# Varying a minibinder against a CdiI immunity protein

The target is the CdiI immunity protein domain-containing protein of Suttonella ornithocola, or possibly one domain of it.

Target sequence: MNEELDNLLCEKYPKIFALRHDENSCMSRGFECGEGWFDLIDTLCASIQSYIDQENEAGNPVKQVVARQVKEKLYTLRFYYNAKEVNDPFIDGMIYFAERISEKIPQE

Starting minibinder: MEIKLKKKYRVLLASLKKGGKSRKVYLIIEKVEIDEDGKVRIYARIRRISDGKEEDEYMIFDLPIKLKDEKGLIKFIRFYAKRQ

Predicted starting complex, target first:
Amino acid sequence: MNEELDNLLCEKYPKIFALRHDENSCMSRGFECGEGWFDLIDTLCASIQSYIDQENEAGNPVKQVVARQVKEKLYTLRFYYNAKEVNDPFIDGMIYFAERISEKIPQE
Amino acid sequence: MEIKLKKKYRVLLASLKKGGKSRKVYLIIEKVEIDEDGKVRIYARIRRISDGKEEDEYMIFDLPIKLKDEKGLIKFIRFYAKRQ
């Protein structure tokens, strides 16, 4: 994904992409997919962050999603995150849905 | 159990301009079902718009999540809809 769109996603979702520049994380490689998935990733991250913020504000603890790697593999979006810490079926469902949707969107 | 949505949720999936041509892709969620075990099935259309032409592809998504009721499902879908 080009530098401009990479920067936009990291600026909009700094908590999700907190590891973007951590050399010990695969996320330091940036978004290893085409720009055709920018709007999908933007929608997914907005949905995740809005859910986290709303649940915590309502007193239902949800841990922050932190992306560990975002890439294309076998024509499908792969969004890897701290799943063991978060352990939330809504977030799993959001990510699964986005990954299946990506199969219908040319990334280029 | 089928849950009829009060409105069709439209989600922008892609908006690209390439070589003077434009392309937009939307997901349109039409209906949702929750089975007896709480498993979620989403009936949707992928709408592709390219240079004034519009094509729909009908899709069924079986999600590996369980939701209790209509409230949980509407909440899930609304998080995907862009808010103004």

Every structure here, and every verdict on whether binding rises, falls or holds, is computed rather than measured.

## The binder's helix and sheet

Consider F79L/Y80F, both in the binder's helix. Does the pair raise, lower or preserve binding?

Result: It raises predicted binding, and this variant becomes the running best.

Like the phenylalanine before it, Leu79 makes a backbone hydrogen bond to the target's Ser47 and touches Tyr51 and Met94, but it gives up Ser50 and Gln54. Tyr80 hydrogen-bonded to the target's backbone at Met94 and Ala98, whereas Phe80 rests against Phe97, Ala98 and Ile101. A plain ring may suit that nonpolar patch better, although the two mutations share the credit.

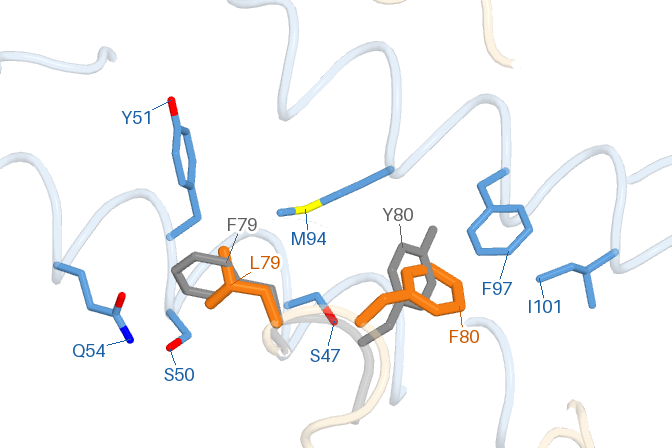
F79L/Y80F, with old side chains in gray, new ones in orange and target residues, including Ser47, Tyr51, Met94 and Phe97, in blue. The close-ups each come from a single predicted structure, whose polar contacts are dashed; a bond that most other predictions lack is treated as absent in the text.

If L13Y/Q84I were made, would the binder be stronger or weaker?

Result: Weaker, by prediction, so the running best stands.

In the binder's second strand, Leu13 pairs backbone to backbone with the target's Leu40 and leans on Ile101 and Ile105. Tyr13 keeps the pairing but trades Ile105 for side-chain contact with Leu40, while the binder's Phe80 loses Ile101. At the binder's tail, Ile84 cannot make the hydrogen bond that glutamine made to the target's Lys12. Either mutation could be responsible.

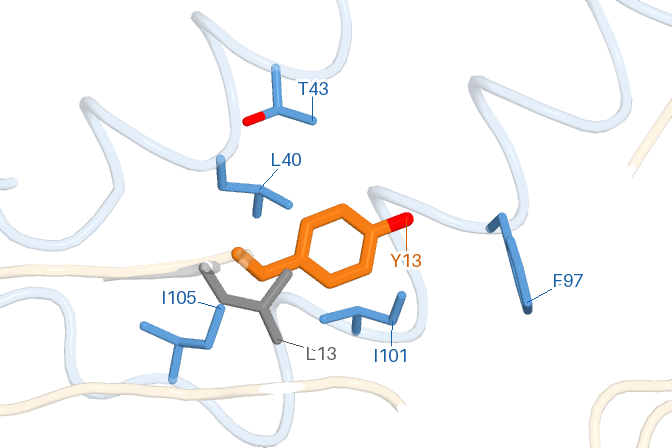
L13Y beside the target's Leu40, Ile101 and Ile105.

Should we worry that L63F/L79Y might wreck binding?

Result: Yes, binding is predicted to worsen greatly, and neither mutation is kept.

Phe63, in the binder's fifth strand, adds the target's Gly93 to leucine's contacts with Tyr96 and Phe97. The binder's Tyr79 reaches the target's Ser50 and hydrogen-bonds to Gln54, but loses the backbone bond to Ser47. The binder's Arg83 also ends up near the target's like-charged Lys12. The larger rings may be pushing the helix out of place.

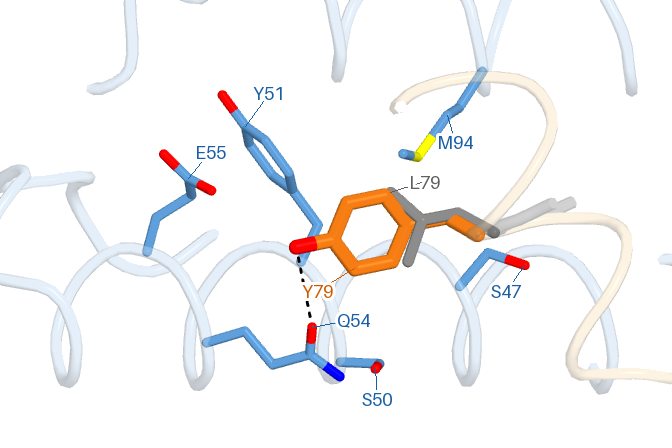
L79Y with the target's Ser47, Ser50, Tyr51, Gln54 and Met94.

## The strands around the target's Lys104

Take I34R/R48Y. Does binding go up, go down or stay level?

Result: It goes up in the prediction, and both mutations join the running best.

Binder position 34, in the third strand, has no lasting target contact before or after. In the fourth strand, Tyr48 hydrogen-bonds to the backbone of the target's Lys104, just as arginine did. Removing a positive charge near that lysine might help, but the contacts do not explain the gain.

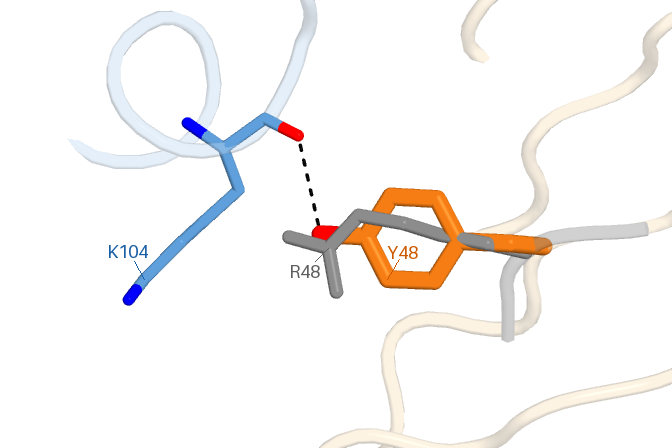
R48Y next to the target's Lys104.

Would I46Y give a stronger or a weaker binder?

Result: A much weaker one, as modelled, so Ile46 stays.

This fourth-strand residue lies against the target's Lys104 as either isoleucine or tyrosine. With tyrosine, the binder's Glu57 no longer nestles against that lysine, and its Leu27 picks up the target's Ile101. The ring probably crowds a spot suited to a compact, branched side chain.

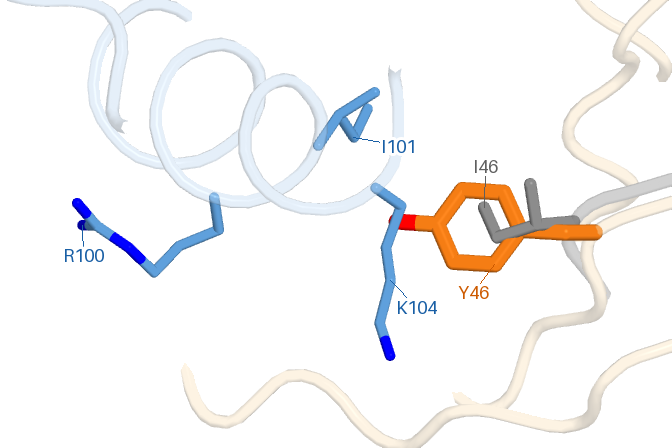
I46Y near the target's Arg100, Ile101 and Lys104.

Is there reason to fear for binding with L13Y/E57Y?

Result: Yes, predicted binding falls steeply, and the variant is dropped.

The binder's Leu13 touched the target's Ile101 and Ile105, and its fifth-strand Glu57 formed a salt bridge with Lys104. The variant cannot be placed on the target with confidence, so its new contacts are unknown. Tyrosine has no charge to continue the bridge, which may compound any cost of the ring at position 13.

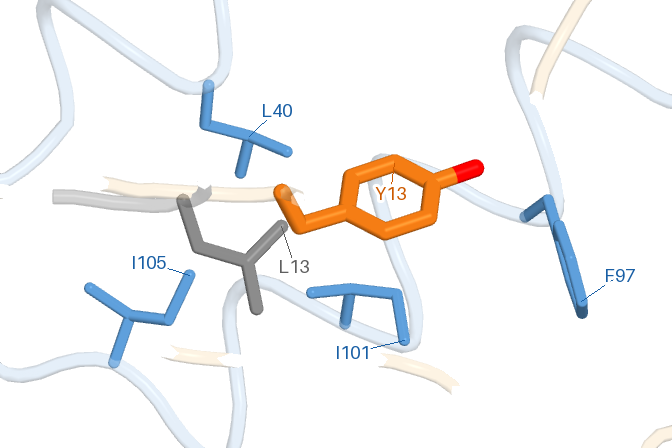
L13Y with the target's Leu40, Phe97, Ile101 and Ile105.

## The rim and the contacts beside it

Consider L12V/R83F. Does it raise, lower or preserve binding?

Result: It lowers predicted binding, leaving the running best unchanged.

The binder's second-strand Leu12 grazes the target's Asp39 and Thr43, and the shorter valine grazes only Thr43. In the binder's tail, Arg83 had no stable partner, whereas Phe83 lies across the target's Ala46, Ser47 and Ser50. That small, partly polar surface may offer a ring little reward, though the valine could equally be the cause.

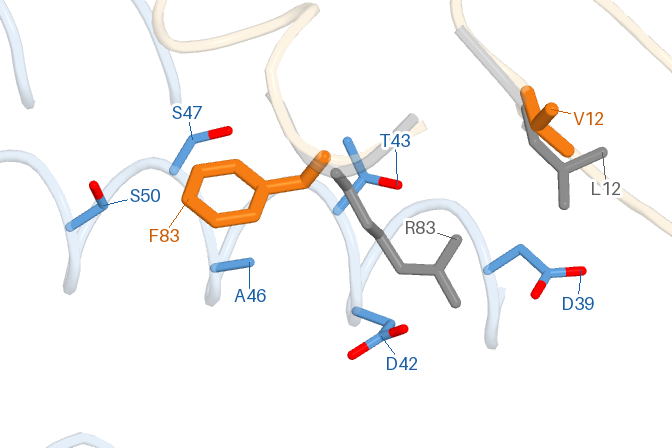
L12V/R83F with the target's Asp39, Thr43, Ala46, Ser47 and Ser50.

If R23I/L67W were made, would you expect a stronger or weaker binder?

Result: The prediction is weaker, so both are set aside.

The binder's third-strand Arg23 brushes the target's Pro106 and Glu108, and isoleucine loses both, along with any attraction to the glutamate. Trp67, in a binder loop, meets the target's Phe90 as leucine did, while neighbouring Ile65 loses the target's Gly93. New contacts form around the target's C-terminal end, but they apparently do not compensate.

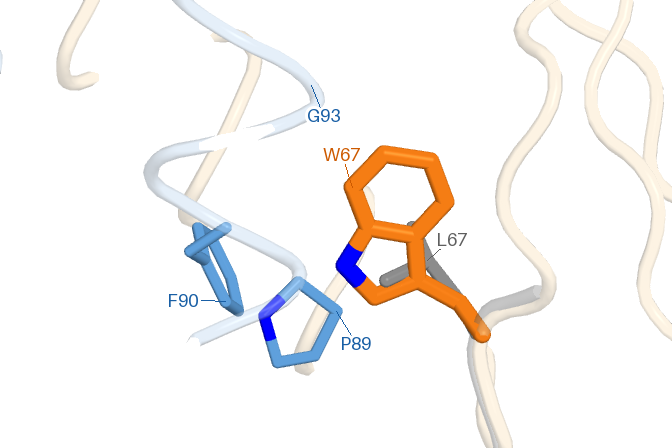
L67W beside the target's Pro89, Phe90 and Gly93.

Could R23I/F76Y wreck binding?

Result: It could, since predicted binding drops sharply. Neither mutation is carried forward.

The binder's Ile23 again loses the arginine's light contacts. In its helix, Tyr76 touches the same target residues as Phe76 did: Phe90, Gly93, Met94 and Phe97. Burying a hydroxyl there without a hydrogen-bond partner is plausibly costly. The steeper fall than with R23I/L67W points toward Tyr76, without isolating it.

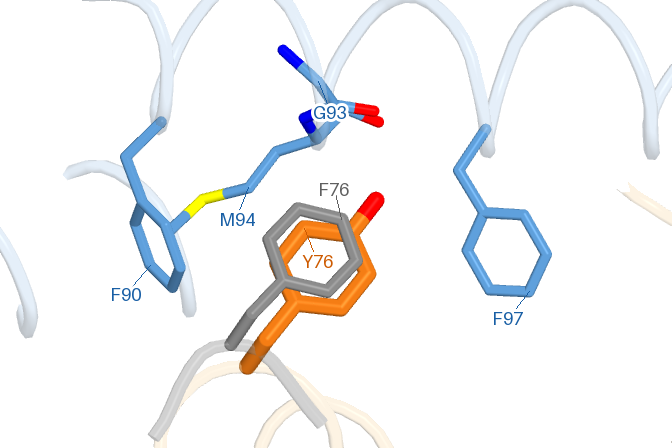
F76Y among the target's Phe90, Gly93, Met94 and Phe97.

Now take M59V. Does it strengthen, weaken or preserve binding?

Result: It strengthens predicted binding, and Val59 enters the running best.

In the binder's fifth strand, methionine pressed against the target's Lys104, which valine only skims. The gains appear elsewhere: the binder's Lys18 forms a salt bridge with the target's Glu35, its Leu79 reaches Phe90, and its Phe80 reaches Thr43. Valine favors strands, and its smaller size may let the whole binder settle more closely.

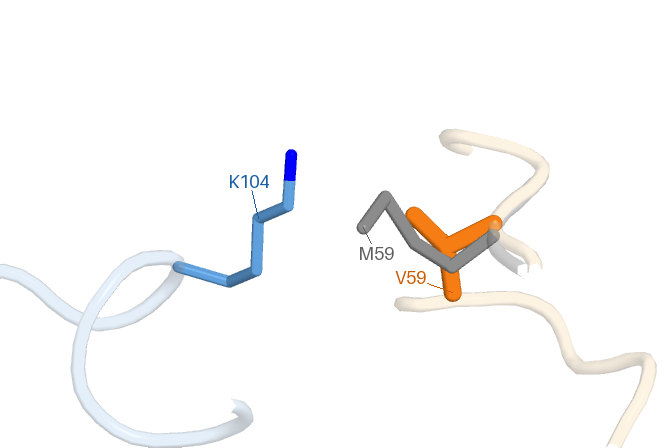
M59V next to the target's Lys104.

## The helix facing the target's Phe90 and Phe97

Would R34I/F80Y, which restores two starting residues, make the binder stronger or weaker?

Result: Far weaker, according to the prediction, so Arg34 and Phe80 remain.

Binder position 34 still makes no firm target contact. Tyr80 regains its hydrogen bonds to the target's backbone at Met94 and Ala98, but loses Ile101, and the binder's Leu16 leaves the target's Glu35. Those bonds may not repay the burial of a hydroxyl. This agrees with the first variant, although an indirect effect of position 34 remains possible.

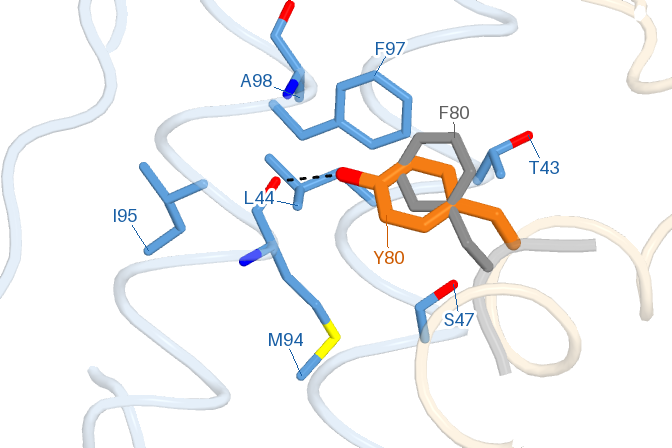
F80Y with the target's Thr43, Met94, Phe97 and Ala98.

Should G72E make us nervous about binding?

Result: No, it is predicted to enhance binding, and it joins the running best.

Gly72, in the binder's helix, hardly reaches the target's Phe90. Glutamate lays its side chain against the ring, and the binder's Leu12 now sits against the target's Asp39. No salt bridge appears, so the benefit probably comes from the glutamate's carbon stem and from replacing a flexible glycine with a residue that favors helices.

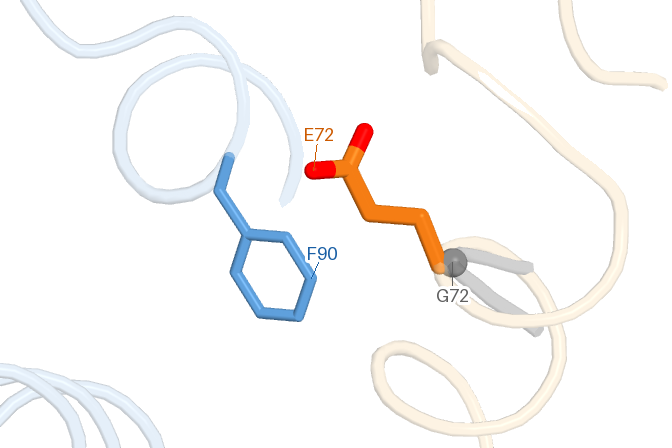
G72E beside the target's Phe90.

Consider F80N. Does binding rise, fall or hold?

Result: Predicted binding falls a long way, and Phe80 is retained.

The binder's phenylalanine spans the target's Thr43, Phe97 and Ile101. Asparagine touches Met94 and Phe97 but loses Thr43 and Ile101, and the binder's Leu12 comes away from the target's Asp39. This lone mutation shows that position 80 matters, most likely because a small polar amide fills a nonpolar pocket poorly.

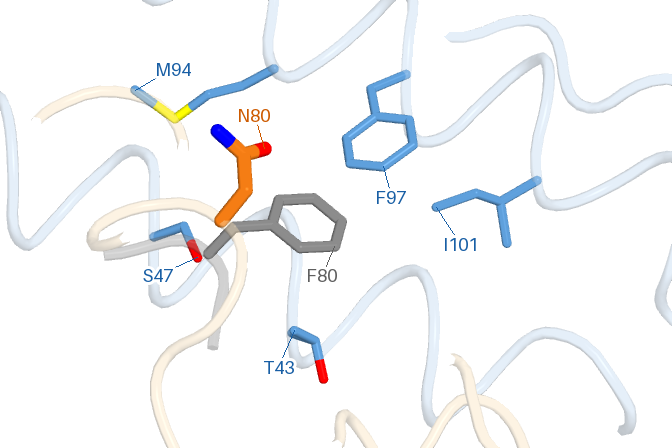
F80N among the target's Thr43, Met94, Phe97 and Ile101.

With I65K/F80M, would you call the binder stronger or weaker?

Result: Much weaker in the model, so the running best holds.

In a binder loop, Lys65 exchanges isoleucine's contact with the target's Gly93 for a salt bridge to Asp92. The binder's Met80 only grazes the target's Thr43, Ser47 and Phe97, and its Leu79 loses Met94. Being nonpolar may not be enough at position 80 without a ring's shape, though Lys65 could also contribute to the loss.

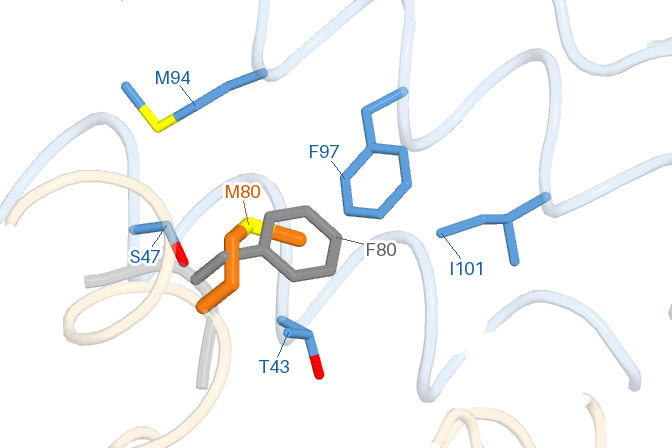
F80M with the target's Thr43, Ser47, Phe97 and Ile101.

Is K75Q a threat to binding?

Result: No, it seems to leave predicted binding about the same. With no clear gain, Lys75 stays.

This lysine in the binder's helix forms a salt bridge with the target's Glu55 and rests against Phe90. Glutamine loses the bridge but keeps the ring contact. The charge pair therefore appears to add little, as is common where water competes for the charges.

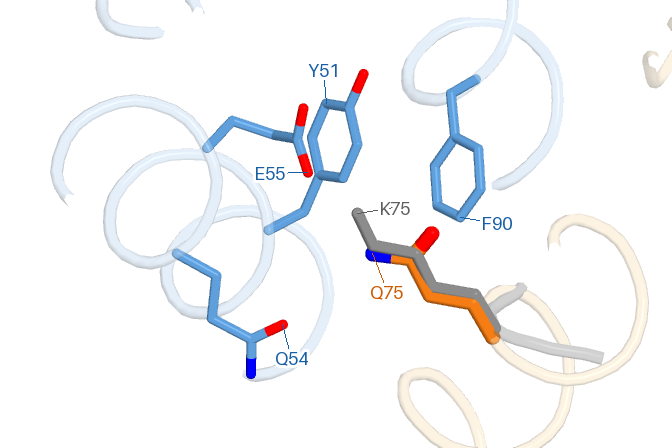
K75Q near the target's Glu55 and Phe90.

## Contacts along the target's Phe90 to Ile105

Take L13E/E72D. Does it raise, lower or preserve binding?

Result: It lowers predicted binding severely, and the variant is discarded.

The binder's Glu13 loses leucine's backbone pairing with the target's Leu40 and its hold on Ile101 and Ile105, and merely brushes the like-charged Asp39. The binder's Asp72 still touches the target's Phe90. A charge in leucine's nonpolar site is the likelier cause, but aspartate also suits a helix less well than glutamate.

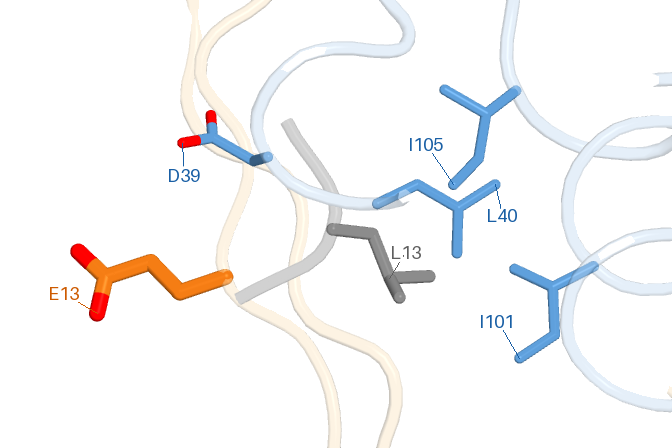
L13E with the target's Asp39, Leu40, Ile101 and Ile105.

If L63V were made, would the binder be stronger or weaker?

Result: Weaker, as computed, so Leu63 is kept.

The binder's leucine bridges the target's Tyr96 and Phe97. Valine keeps Phe97 and gains Gly93 but loses Tyr96, probably because it is too short. Since the variant containing Phe63 also ranked lower, leucine may be the best fit of the three.

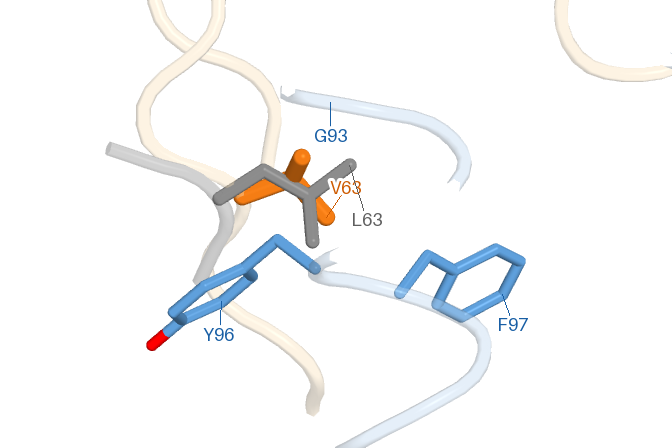
L63V beside the target's Gly93, Tyr96 and Phe97.

## The whole interface

The best design overall carries I34R/R48Y/M59V/G72E/F79L/Y80F. It is predicted to bind far better than the starting design, with a confidently modelled interface.

Final sequence: MEIKLKKKYRVLLASLKKGGKSRKVYLIIEKVERDEDGKVRIYARIRYISDGKEEDEYVIFDLPIKLKDEKELIKFIRLFAKRQ

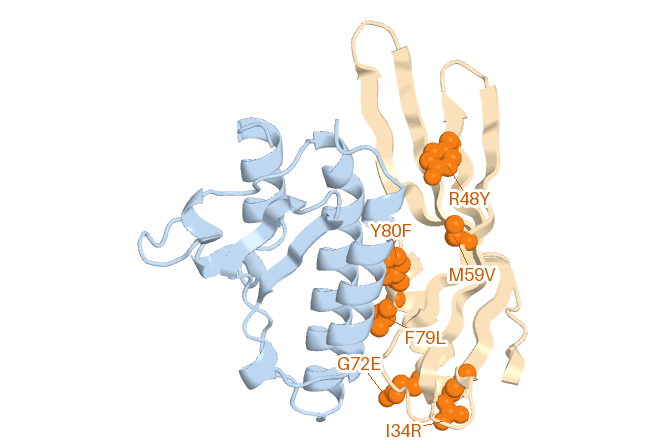
The final complex, with the target in pale blue, the binder in pale orange and side chains that differ from the start as orange spheres.

The predictions favor well-fitted nonpolar side chains along the target's Phe90, Met94, Tyr96, Phe97, Ile101 and Ile105. In the binder's helix, that means phenylalanine at 76 and 80 and leucine at 79, with glutamate in place of glycine at 72. In its sheet, Leu13 pairs with the target's Leu40 while covering Ile101 and Ile105, and Leu63 spans Tyr96 and Phe97. Phe61 also covers this face but was never varied.

Around the target's Lys104, the predictions favor compact Ile46 and Val59 in the binder, alongside Tyr48 and the Glu57 salt bridge. The bridge from the binder's Lys75 appears dispensable.

They disfavor a small polar residue at binder position 80, a bulky ring at 46 and a shorter side chain at 63. On the less certain evidence of paired mutations, they also disfavor tyrosine at 13, 76, 79 or 80, methionine at 80, a negative charge at 13 and the loss of Arg23. An added hydrogen bond or salt bridge is unlikely to pay if it disturbs the nonpolar fit.